Tuning a nanobody against an archaeal ArsR family regulator

The target was an ArsR family transcriptional regulator from Candidatus Lokiarchaeota, or possibly one domain of it. The binding site combined a helical surface with neighboring strands, both mixing hydrophobic and charged side chains.

Target sequence: MAKLKKWNSIPVENEIISILVKNRGEMLTSDLLRQLSNKYQDFTRTDLDQALFKLEVRSFIFVVSIKKDVSKVEINPRGNFSHQIMAEIRKFTH

Starting nanobody: QVQLVESGGGLVQAEGSLRLSCLVSGDGFSRYSIGWYRQAPGKQREFVARILSFDRLNYADSVRGRFTISKDNSKKTLYLQMGSLQPEDTAVYYCRLFSRRDYWGQGTQVTVSS

Residues are numbered sequentially along each chain, not by an antibody scheme. Every structure and binding effect described here was computed, not measured.

The target's helical surface carried Asp49, Phe53, Glu56 and Val57, and its strands carried Phe62, Val63, Val64, Ser65 and Glu74. In the starting model, the nanobody's CDR1 loop lay along Val64 and Ser65, CDR2 and framework residue Phe47 met Phe53, and CDR3 reached Glu56, Phe62 and Glu74. Each round mutated the best design so far and was compared with it.

Round 1 made the mutation L52Y in CDR2, and predicted binding was essentially unchanged. The leucine had only grazed the target's Val63, Ser65 and Ser71. Tyrosine rested against Val63 without a clear benefit, so leucine stayed.

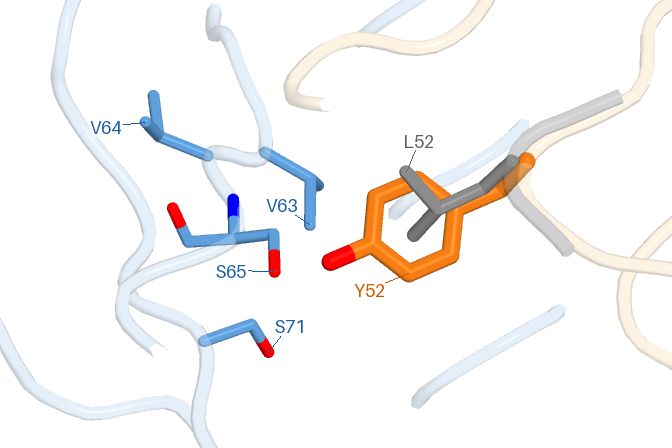
L52Y near the target's Val63, Ser65 and Ser71, with the old side chain gray, the new one orange and target residues blue. Here and below, any dashes link polar atoms that lie close in one sampled model; a bond that most other predictions lack is treated as absent in the text.

Round 2 tried S33V in CDR1, which was predicted to bind far worse. Ser33 had hydrogen-bonded to the target's Glu56, and the variant could not be placed reliably. Valine has no hydroxyl, and its branched, greasy side chain probably made a poor neighbor for the carboxylate.

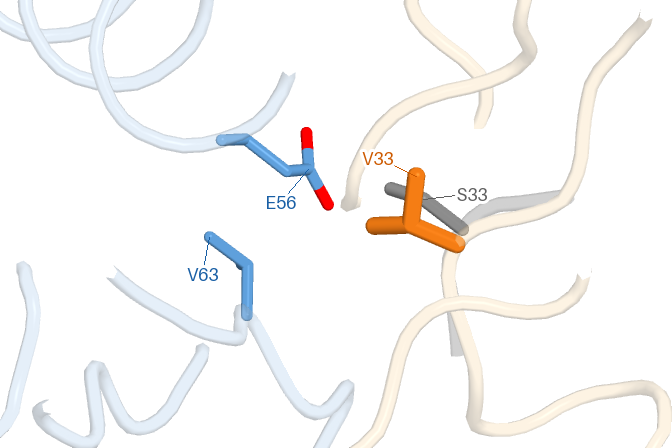
S33V overlaid on the earlier pose, beside the target's Glu56 and Val63.

With R31K in CDR1, round 3 left predicted affinity about the same. Lysine preserved the backbone-to-backbone hydrogen bond with the target's Ser65 and added packing on Val64. One long, positive side chain apparently served as well as another, and arginine was retained.

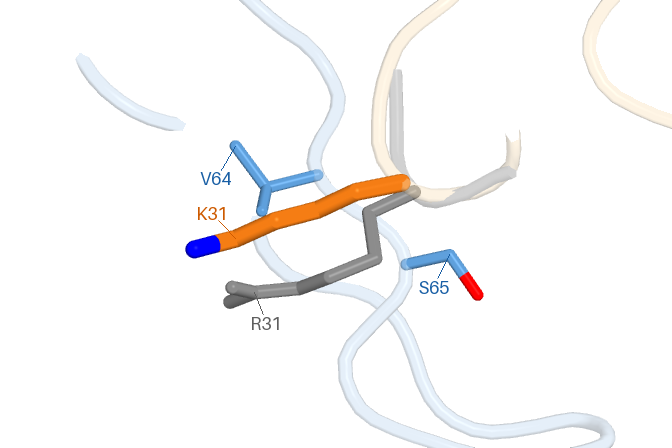
R31K beside the target's Val64 and Ser65.

Round 4 tested L52I, and the modelled interaction held roughly steady. Isoleucine brushed the target's Val63 and Ser65, much as leucine had. In this pose, position 52 seemed too loosely engaged for its shape to matter, and the starting design stood.

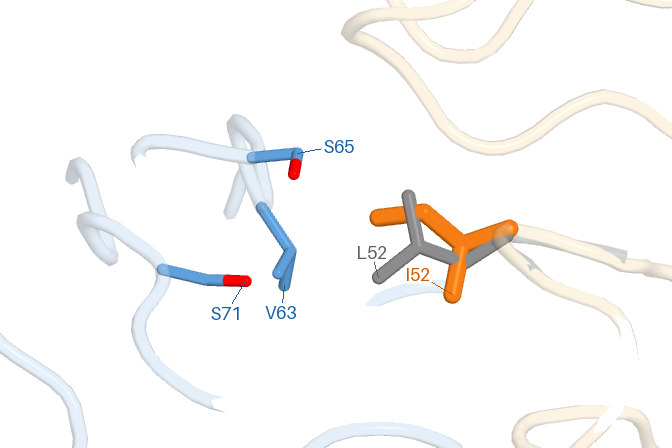
L52I near the target's Val63, Ser65 and Ser71.

Round 5 paired R56Y in CDR2 with S99Y in CDR3, and predicted affinity was far lower. Arg56 had sat near the target's like-charged Arg45, while Ser99 had hardly reached Phe62. Removing a repulsion and adding an aromatic ring might sound helpful, but no convincing complex emerged, and neither mutation could be blamed individually.

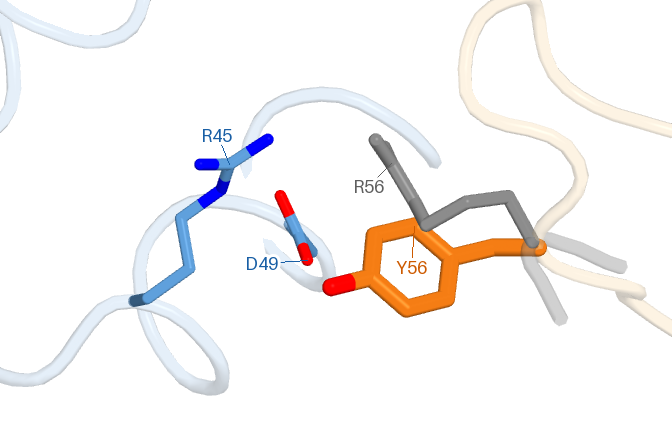
R56Y overlaid on the earlier pose, near the target's Arg45 and Asp49.

In round 6, F98I in CDR3 made the modelled interaction much stronger, giving a new best design so far. Phenylalanine had leaned on the target's Glu56, whereas isoleucine packed against Phe62, a more natural partner for a hydrophobic group. The whole nanobody shifted. Its Leu52 settled onto the target's Phe53 and Glu56, and its Arg50 hydrogen-bonded to the backbone of Val57. In exchange, Ser33 lost its bond to Glu56, and Phe47 left Phe53 and Val57. The smaller side chain probably helped by letting CDR2 seat more closely.

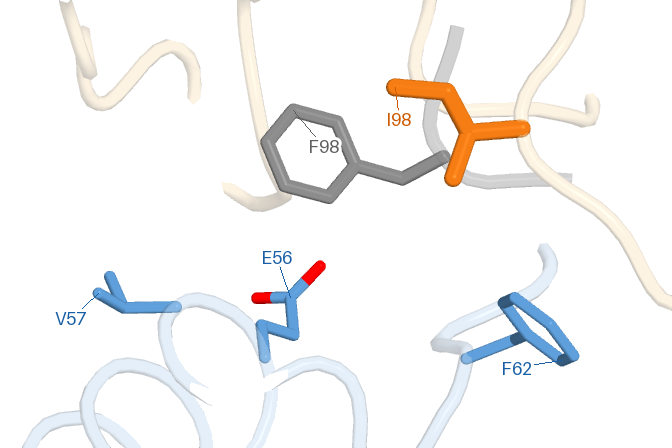
F98I with the target's Glu56, Val57 and Phe62.

Round 7 combined R56L in CDR2 with D102L in CDR3 and was computed to be strongly unfavorable. In the shifted pose, Arg56 had packed on the target's Asp49 and Phe53 and hydrogen-bonded to the Asp49 backbone, while Asp102 had formed a salt bridge with Arg78. Leucine side chains can make neither polar interaction. The variant found no dependable pose, though the two effects could not be separated.

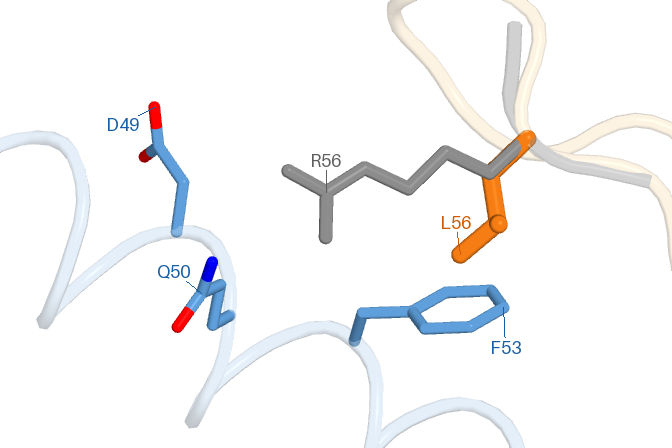
R56L overlaid on the earlier pose, with the target's Asp49, Gln50 and Phe53.

Predicted binding was sharply reduced by R100H, the CDR3 mutation of round 8. Arg100 had packed on the target's Phe62 and Glu74, formed a salt bridge with Glu74, and hydrogen-bonded to the backbones of Gly25 and Ile75. Histidine is shorter and mostly neutral, which may explain why the complex became uncertain.

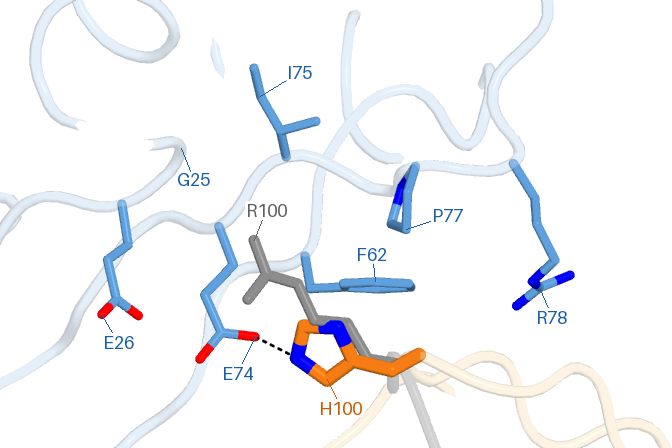
R100H among the target's Gly25, Phe62, Glu74 and Ile75.

Round 9 introduced L57K in CDR2, and the nanobody was predicted to bind worse. Leucine had lightly touched the target's Phe53, and lysine made no lasting contact. The pose moved toward the starting arrangement: Ser33 regained Glu56 and Phe47 regained Phe53, but Leu52 lost its packing and Arg50 its bond to Val57. Even a marginal residue seemed to help hold CDR2 in place.

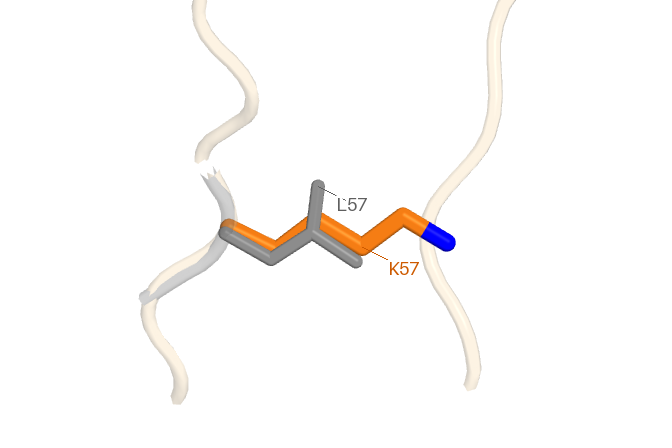
L57K, with the old nanobody overlaid on the new pose and no target residue close enough to draw.

For R31T in CDR1, round 10 gave a much lower predicted affinity. The backbone bond to the target's Ser65 survived. Elsewhere, Arg56 lost its hydrogen bond to Asp49, and Arg100 lost its bond to Gly25 and its packing on Glu74. The local contacts did not explain the drop, although the earlier tolerance of lysine suggested that length or positive charge mattered here.

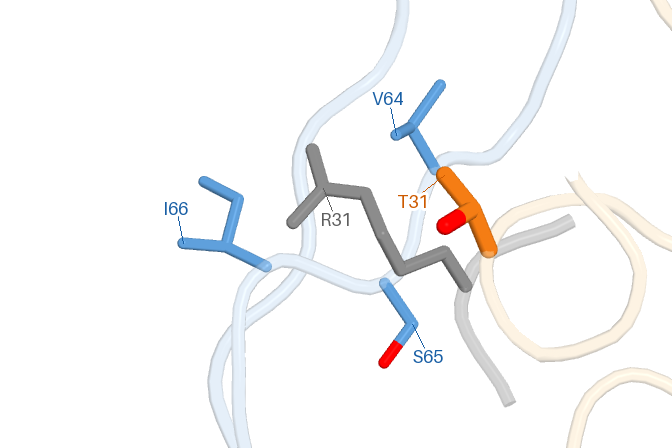
R31T beside the target's Val64, Ser65 and Ile66.

Round 11 tried R100Y in CDR3, and the modelled interaction got weaker. Tyrosine still packed on the target's Phe62 but gave up the salt bridge to Glu74 and the bonds to the target backbone. Taken with histidine, this suggested that a ring could supply some packing but could not replace arginine's charged tip.

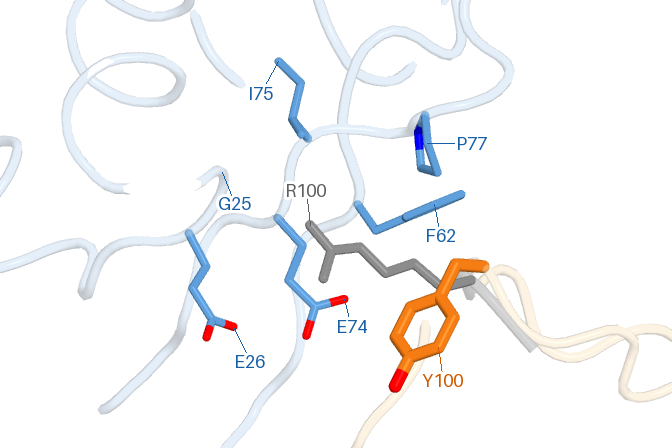
R100Y among the target's Gly25, Phe62, Glu74 and Ile75.

N58G in CDR2, tested in round 12, was predicted to bind much worse. Asparagine had rested on the target's Val57, while glycine only skimmed Phe53. The pose slipped as it had with L57K, again costing the Leu52 packing and the Arg50 bond to Val57. Losing the side chain may have removed a support and loosened the backbone.

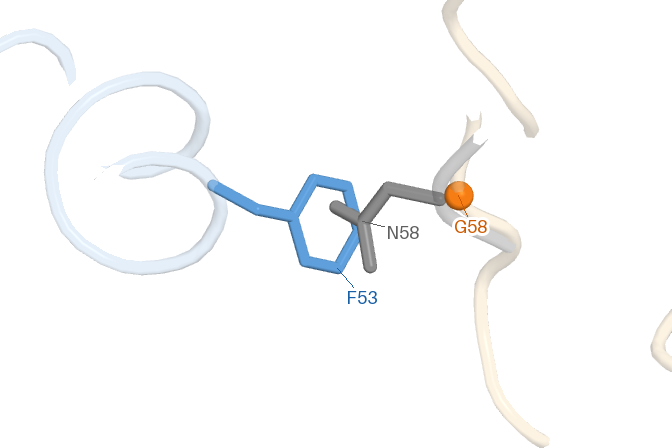
N58G near the target's Phe53, with the old nanobody overlaid on the new pose.

Round 13 put R56I and N58L together in CDR2, and predicted binding was greatly reduced. The original residues had engaged the target's Asp49, Phe53 and Val57, but the variant had no credible placement. Isoleucine could not reproduce arginine's hydrogen bond, a possible cause that this pairing did not isolate.

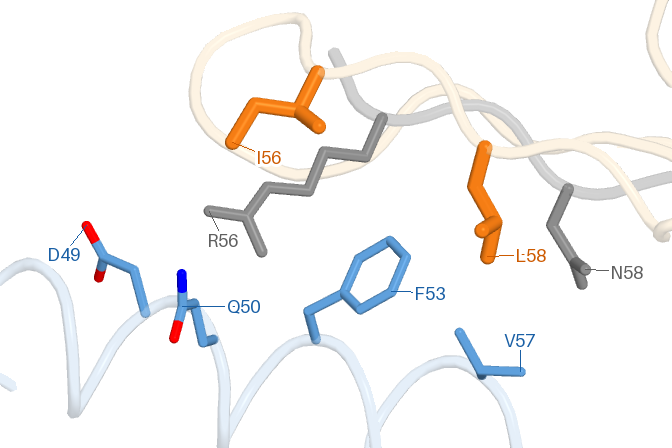
R56I and N58L with the target's Asp49, Gln50, Phe53 and Val57.

In round 14, the CDR2 pair L52F and N58L was computed to be highly unfavorable. Leu52 had by now nestled against the target's Phe53, Glu56 and Val57, with Asn58 also on Val57. No trustworthy pose resulted. A bulky ring may have crowded the newly snug site, but N58L could equally have been responsible.

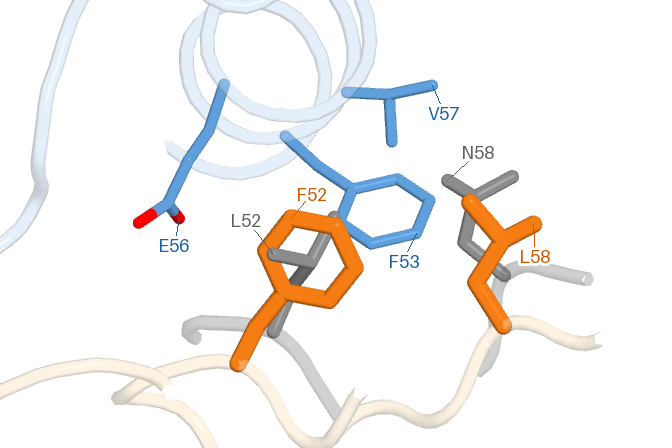
L52F and N58L against the target's Phe53, Glu56 and Val57.

Round 15 made L52E alone, and the modelled interaction became far weaker. Leucine's packing gave way to an unresolved complex. Glutamate would have put a negative charge beside the target's Glu56 and against hydrophobic Phe53 and Val57, a likely mismatch on both counts.

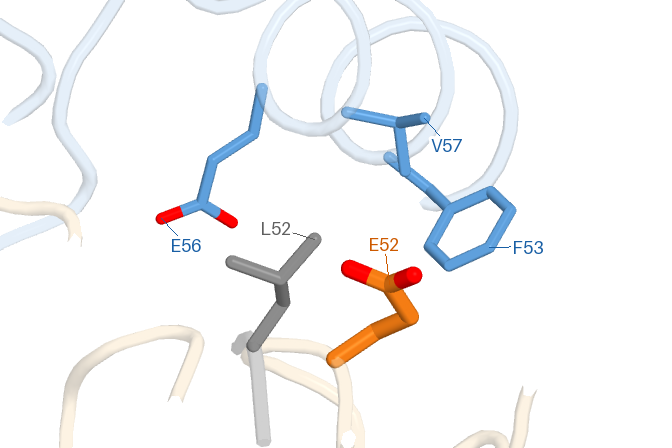
L52E against the target's Phe53, Glu56 and Val57.

Round 16 combined F29L in CDR1 with S99Y in CDR3, and predicted binding was improved, so both were carried forward. Position 29 had no consistent target contact before or after. Where serine had just grazed the target's Phe62, Tyr99 packed on Phe62, Val64 and Glu74 and hydrogen-bonded to Glu74. A ring tipped with a hydroxyl suits such a mixed surface. Ser33 also recovered its bond to Glu56, while Arg56 and Arg100 gave up the same contacts as in round 10.

Tyrosine was the more visible contributor, but F29L could have helped by reshaping CDR1. S99Y had also appeared in round 5, with a different partner and before F98I, so its value may have depended on context.

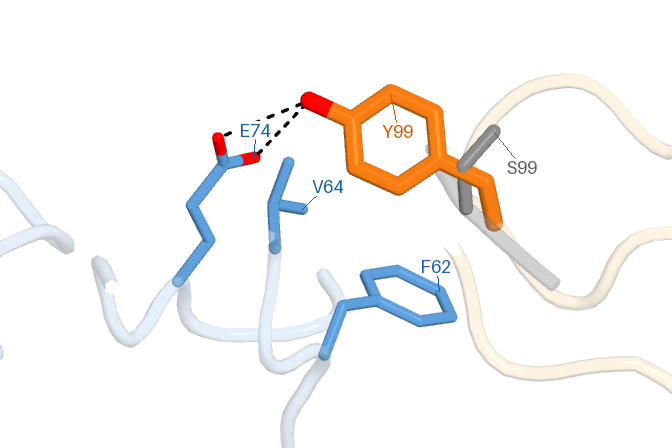
S99Y with the target's Phe62, Val64 and Glu74.

With R31Q in CDR1 and S53M in CDR2, round 17 was predicted to bind far worse. Arg31 had held the target's Ser65 through its backbone. Ser53 had bonded to Glu56 through both backbone and side chain while packing on Val63. Methionine is larger and lacks the hydroxyl, and glutamine lacks arginine's charge, so either could have caused the loss of a well-defined pose.

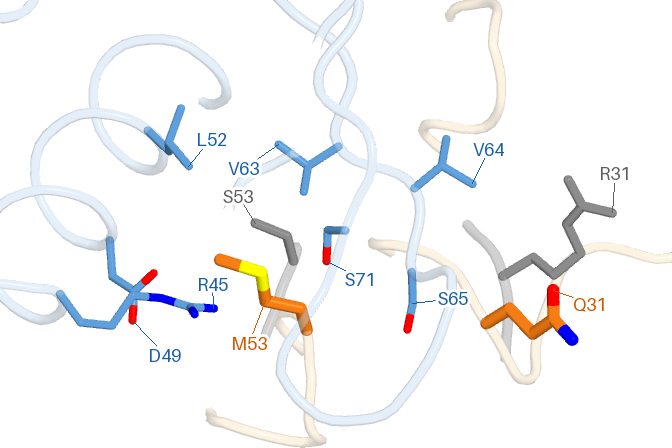
S53M and R31Q with the target's Asp49, Leu52, Val63, Val64 and Ser65.

Round 18 made D102G in CDR3, and predicted affinity was higher, so it was kept. Asp102 had by then lost its steady contact with the target, and glycine made none either. New hydrogen bonds appeared elsewhere, from the nanobody's Arg31 to the Ser65 backbone, Arg56 to Gln50, and Tyr99 to Lys72. The effect looked indirect, perhaps because glycine let CDR3 relax.

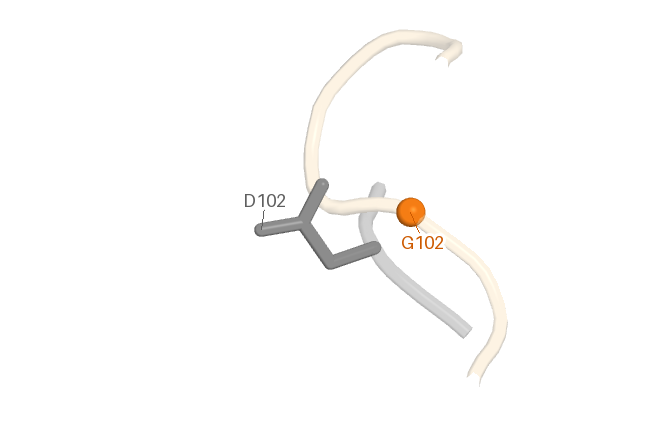
D102G, with no target residue close enough to draw.

The best design overall carried F29L, F98I, S99Y and D102G. It was predicted to bind far better than the start, with a confidently modelled interface.

Final nanobody: QVQLVESGGGLVQAEGSLRLSCLVSGDGLSRYSIGWYRQAPGKQREFVARILSFDRLNYADSVRGRFTISKDNSKKTLYLQMGSLQPEDTAVYYCRLIYRRGYWGQGTQVTVSS

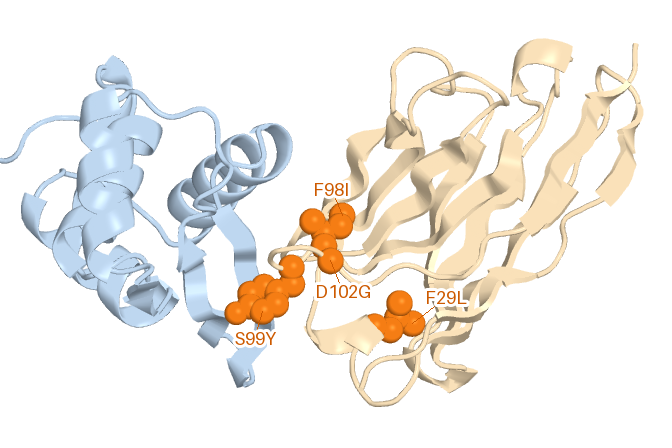
The final complex, with the target pale blue, the nanobody pale orange and the changed side chains as orange spheres.

On the target's helical surface, the predictions favor leucine at binder position 52 against Phe53, Glu56 and Val57, with Arg50 bonding to the Val57 backbone and Leu57 and Asn58 apparently supporting the pose. They favor small hydroxyl side chains at 33 and 53 for Glu56, and arginine at 56 near Gln50 and Phe53, although 53 and 56 were changed only in pairs.

Along the strands, they favor a long, positive residue at binder position 31 beside Ser65, tyrosine at 99 across Phe62, Val64 and Glu74, and arginine at 100 for the Glu74 salt bridge. Isoleucine at 98 and glycine at 102 seem to help mainly by letting the other residues settle. The predictions argue against an acid at 52, valine at 33, threonine at 31, lysine at 57, glycine at 58 and rings at 100, and more broadly against trading the interface's hydrogen-bonding side chains for purely hydrophobic ones.